# Side-chain substitutions in a minibinder against a *Capnocytophaga* methyltransferase

A tyrosine stands out among the leucines of the N-terminal helix of the target, a methyltransferase from *Capnocytophaga*, offering both an aromatic face and a hydroxyl group. A 73-residue helical minibinder is modelled against this helix and the neighbouring loops. All statements about binding here rest on computed assessments of predicted structures, not on measurements.

Target sequence: MALFSYLQFLLKSTNQHGVHSPFVYNFVTKCLYNNQLIPKKELKHSSTTLSNLQVRLLLKIIRYFSAYHILTDDISIKNLSNINTCCCISTSSSRDTFDLIFVNHAPMNADLRDYLPLLHNDSILVINNIHQKEKEPLWQQLIADERVTVYVDVYVQGYVFVRKEQGKEGFYIRP

Starting binder: PPNTPAERAARRERLLAELRAIAAEIERKGYRDAPVEEFREGAPALFRRFERTVIELYEEYGVPGRYLHAILN

Initially, binder helix 3 lies against target Leu3, Tyr6, Leu7, Leu10 and Leu11. Helix 2 reaches target Tyr6, Leu53, Tyr155 and Val156, while helix 4 meets target Phe4, Leu7 and Gln8. Each binder mutant is made from, and compared with, the working design, the best obtained so far.

## 1. His69Gln

His69Gln, in helix 4, gives higher predicted affinity and is kept. Both side chains rest against target Phe4 and Leu7, but the flexible glutamine amide also hydrogen-bonds to target Gln8, which probably accounts for the gain.

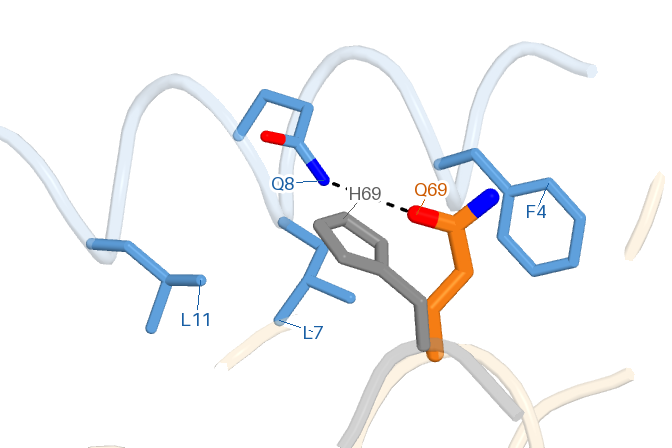
His69Gln, with the old side chain gray, the new one orange, and target Phe4, Leu7, Gln8 and Leu11 blue. Only one of the repeated predictions is pictured each time, with dashes for its possible hydrogen bonds; the text goes by what most predictions agree on, which may be fewer bonds.

## 2. Glu59Tyr

In helix 3, Glu59Tyr is predicted to be neutral and is not adopted. A salt bridge to target Arg174 gives way to hydrogen bonds with the backbone of target Leu11 and Ser13, and binder Arg32 leaves target Met1. Gains and losses may cancel.

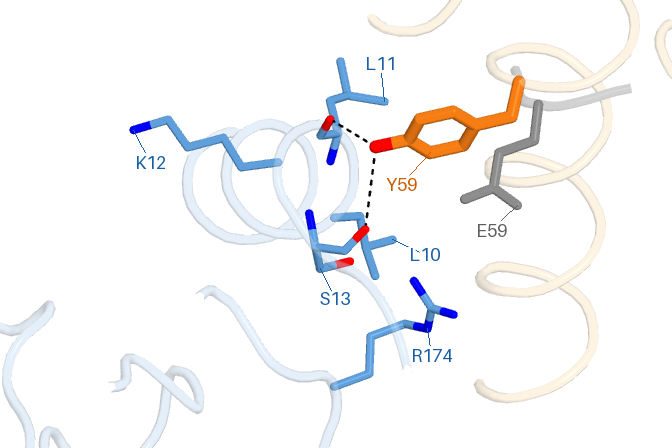
Glu59Tyr with target Leu11, Ser13 and Arg174.

## 3. Asn73Glu

Asn73Glu leaves predicted binding about the same, so asparagine stays. Either C-terminal residue touches target Phe4, and the added charge finds no partner.

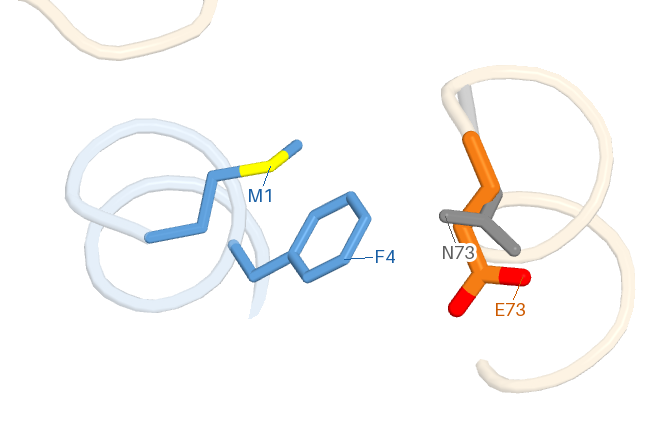
Asn73Glu with target Met1 and Phe4.

## 4. Asp33Arg and Glu41Asp

The mutant combining Asp33Arg, in a loop, and Glu41Asp, in helix 2, ranks about level and is set aside. Neither new residue engages the target consistently. The bond from position 41 to the backbone of target Asn52 disappears, as does packing against target Leu53 and Arg174. New contacts, including a hydrogen bond from binder Glu37 to target Ser51, may compensate.

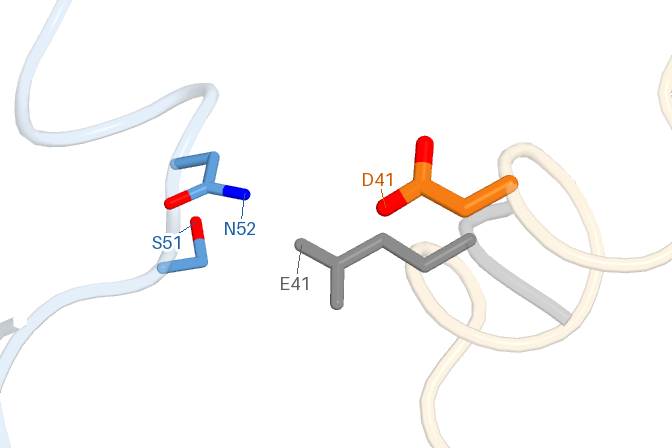
Glu41Asp with target Ser51 and Asn52.

## 5. Asp33Glu and Glu59Lys

Predicted binding is stronger with Asp33Glu and Glu59Lys, and both enter the working design. Binder residue 33 still only grazes target Met1. The lysine hydrogen-bonds to the backbone of target Ser13, but replaces the salt bridge to target Arg174 with a nearby like charge. Binder Glu41 also loses its bond to target Asn52. These contacts do not readily explain the gain, and neither mutation can be credited alone.

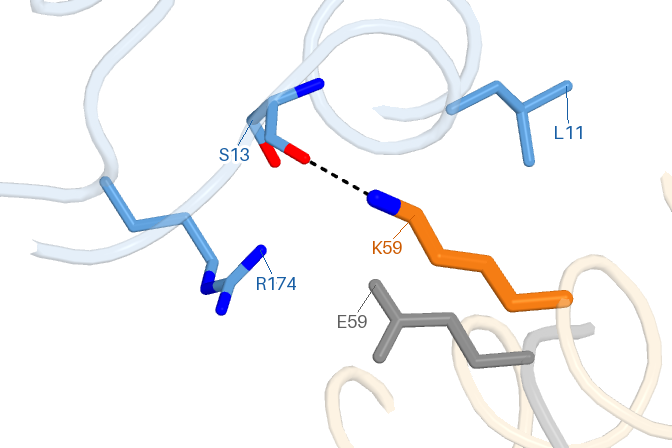
Glu59Lys with target Leu11, Ser13 and Arg174.

## 6. Arg40Lys

Arg40Lys, in helix 2, is predicted to be harmless but is not retained. Lysine trades packing against target Leu53 for a hydrogen bond to the backbone of target Pro175, apparently an even exchange.

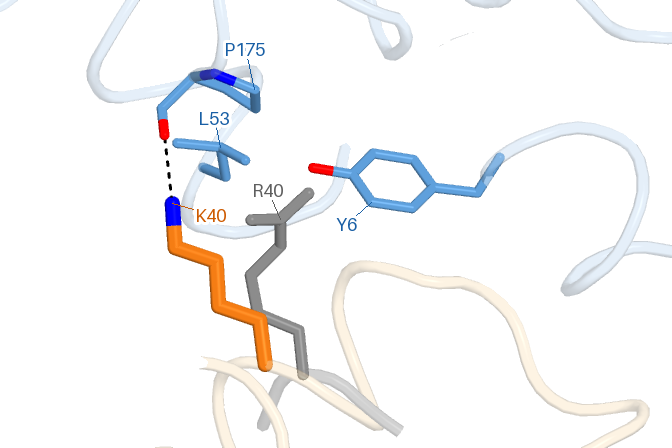
Arg40Lys with target Tyr6, Leu53 and Pro175.

## 7. Tyr58Thr

With Tyr58Thr, in helix 3, predicted affinity is lower, and tyrosine stays. Threonine still reaches target Leu11, but binder Phe50 and Leu72 lose contact with target Leu10 and Leu7, respectively. A small, β-branched residue may support this hydrophobic surface less well than a broad ring.

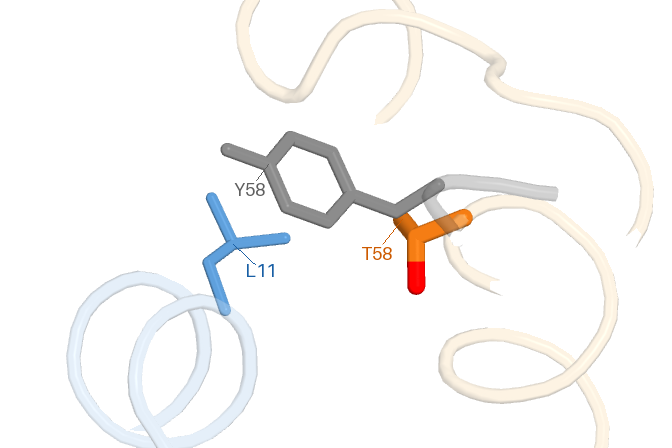
Tyr58Thr with target Leu11.

## 8. Phe47Asn

Phe47Asn, also in helix 3, is predicted to be neutral and is not carried forward. A hydrogen bond replaces ring packing at target Tyr6. This bond and new contacts with target Met1 may offset lost packing at target Leu3, Tyr6 and Val156.

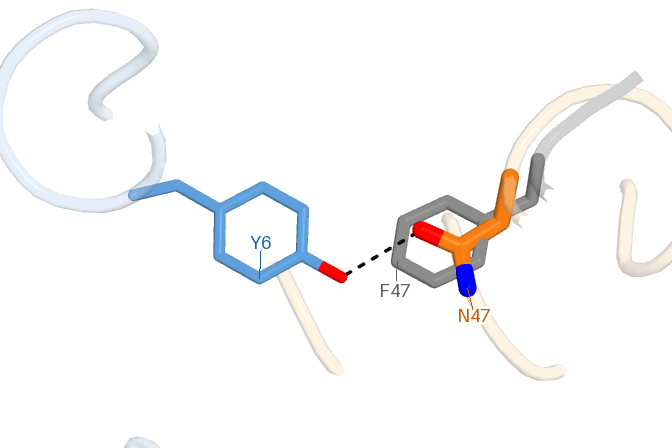
Phe47Asn with target Tyr6.

## 9. Glu51Ile and Tyr58Asn

The helix 3 pair Glu51Ile and Tyr58Asn ranks lower and is discarded. Isoleucine still lies against target Tyr6 and Leu10 but cannot hydrogen-bond to the tyrosine. Asparagine offers target Leu11 a smaller, more polar surface, and binder Lys59 loses its bond to target Ser13. Either mutation could be responsible.

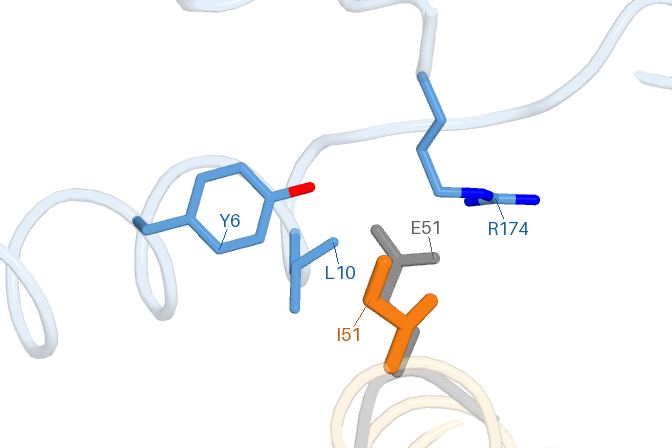
Glu51Ile with target Tyr6, Leu10 and Arg174.

## 10. Val36Ile

Val36Ile, in helix 2, is predicted to be beneficial and joins the working design. The partners remain target Tyr6 and Tyr155, so the extra carbon may simply fill the space beside these rings more completely.

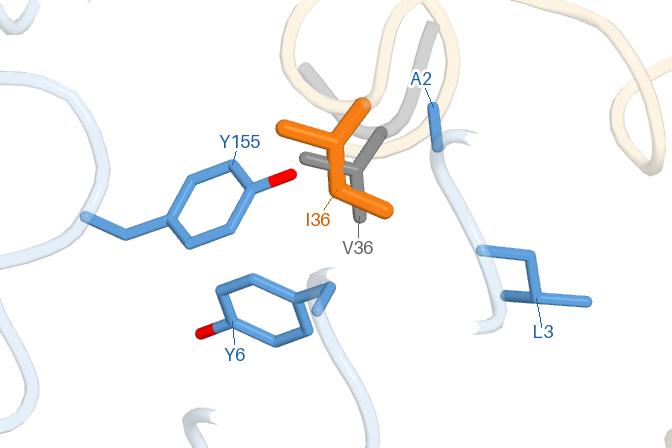
Val36Ile with target Ala2, Leu3, Tyr6 and Tyr155.

## 11. Phe47Tyr

Phe47Tyr makes predicted binding much weaker and is rejected. The ring stays against target Tyr6 and adds a hydrogen bond to it. However, binder Glu51 loses its own bond to that residue and its packing against target Tyr6 and Leu10, pairing instead with target Arg174. The added hydroxyl appears to displace a more valuable interaction.

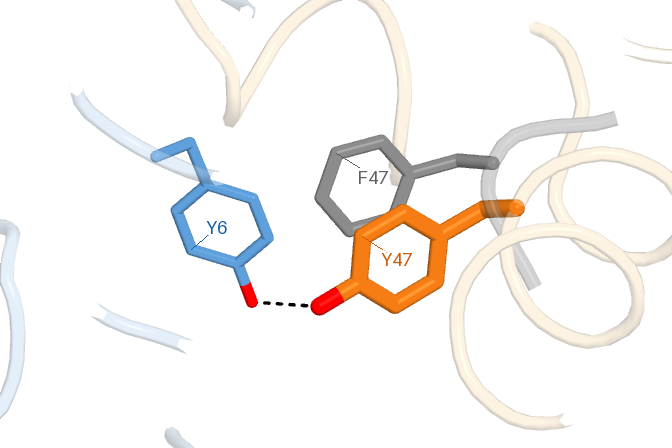
Phe47Tyr with target Tyr6.

## 12. Leu72Gln

In helix 4, Leu72Gln is predicted to be harmful, so leucine remains. Glutamine still touches target Leu7, but binder Gln69 loses its bond to target Gln8, and binder Asn73 leaves target Phe4. A polar residue here probably seats the helix end less securely.

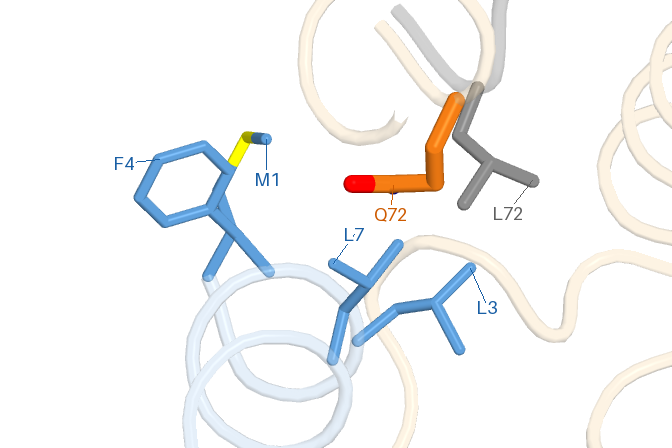
Leu72Gln with target Met1, Leu3, Phe4 and Leu7.

## 13. Phe47Tyr and Gln69Arg

Together, Phe47Tyr and Gln69Arg give far lower predicted affinity, and neither is kept. Binder Glu51 again withdraws from target Tyr6 and Leu10. Arginine preserves packing against target Phe4 and Leu7 but lacks the bond to target Gln8. Since Phe47Tyr alone causes a large drop, the effect of arginine is unclear.

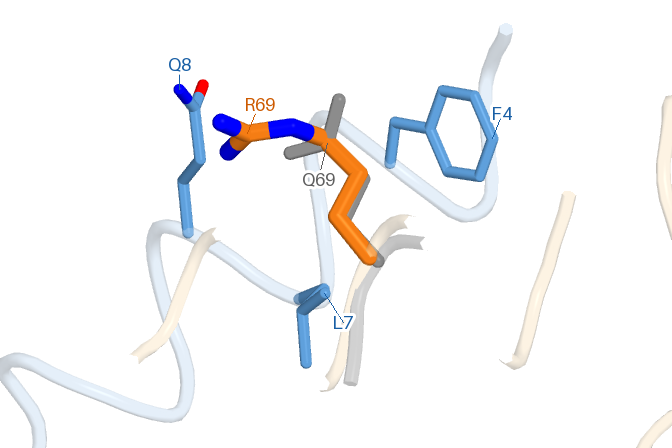
Gln69Arg with target Phe4, Leu7 and Gln8.

## 14. Glu51Arg

Glu51Arg is predicted to be deleterious and is dropped. Arginine retains contact with target Leu10 but neither bonds to nor touches target Tyr6. This supports the inference that the tyrosine hydroxyl is best served by an acceptor here.

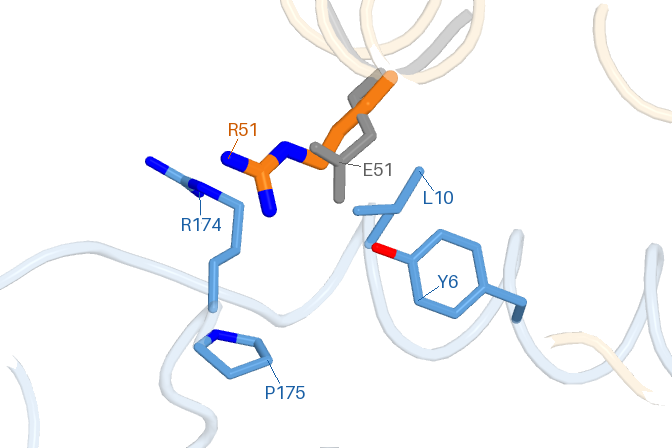
Glu51Arg with target Tyr6, Leu10, Arg174 and Pro175.

## 15. Glu37Pro and Tyr67Glu

The mutant carrying Glu37Pro, in helix 2, and Tyr67Glu, in helix 4, ranks higher and becomes the working design. Proline keeps the contacts with target Ser51 and Val156, while binder residue 67 has no lasting target contact in either form. Binder Ile36 now reaches target Ala2, and binder Arg40 and Glu41 hydrogen-bond to the target's Pro175 backbone and Asn52, respectively. Proline may settle helix 2, although the two mutations cannot be separated.

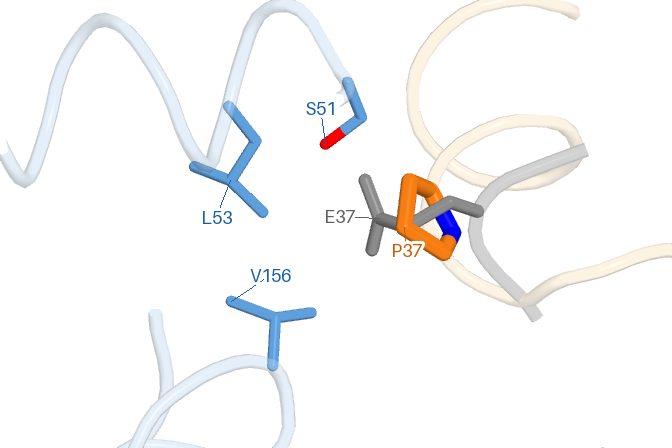
Glu37Pro with target Ser51, Leu53 and Val156.

## 16. Gly65Ile

Predicted binding is far weaker with Gly65Ile, in helix 4, and glycine is retained. Where glycine only brushes target Leu7 and Leu11, isoleucine presses against both and against target Gln8. Yet binder Leu68 leaves target Leu7, and binder Lys59 loses its bond to target Ser13, suggesting that the bulk wedges the surfaces apart.

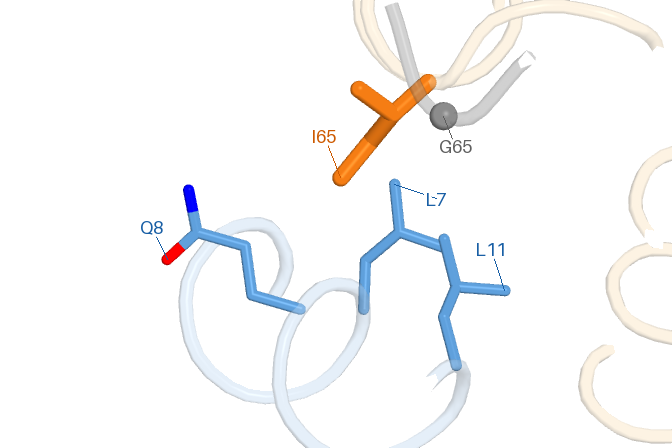
Gly65Ile with target Leu7, Gln8 and Leu11.

## The resulting design and the preferences of the site

The best design carries Asp33Glu, Val36Ile, Glu37Pro, Glu59Lys, Tyr67Glu and His69Gln. It ranks far higher than the starting binder, and its interface is predicted with confidence.

Final binder: PPNTPAERAARRERLLAELRAIAAEIERKGYREAPIPEFREGAPALFRRFERTVIELYKEYGVPGRELQAILN

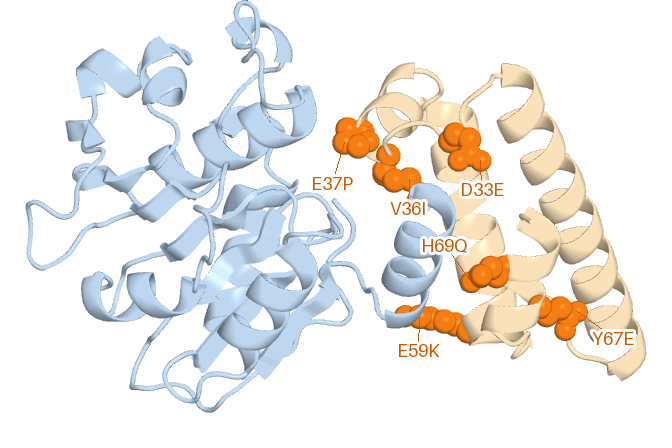
The final complex, with the target pale blue, the binder pale orange, and side chains that differ from the start as orange spheres.

The predictions favor a hydrophobic cover for the target's N-terminal helix, including a large ring at binder position 58 and leucine at 72. Binder Ile26, Phe39, Phe50, Val54 and Leu68 complete this surface but are untested. Around target Tyr6, the favored binder residues are isoleucine at 36, a hydrogen-bonding glutamate at 51 and phenylalanine at 47, where asparagine is tolerated. Glutamine at binder position 69 suits target Gln8.

At the binder's periphery, positions 40 and 73 accept the substitutions tried, while Glu33 with Lys59, and Pro37 with Glu67, are supported only as pairs. The predictions argue against small polar residues at 58, glutamine at 72 and arginine at 51. They argue most strongly against tyrosine at 47 and bulk in place of binder Gly65, both of which add contacts of their own while costing their neighbours established ones.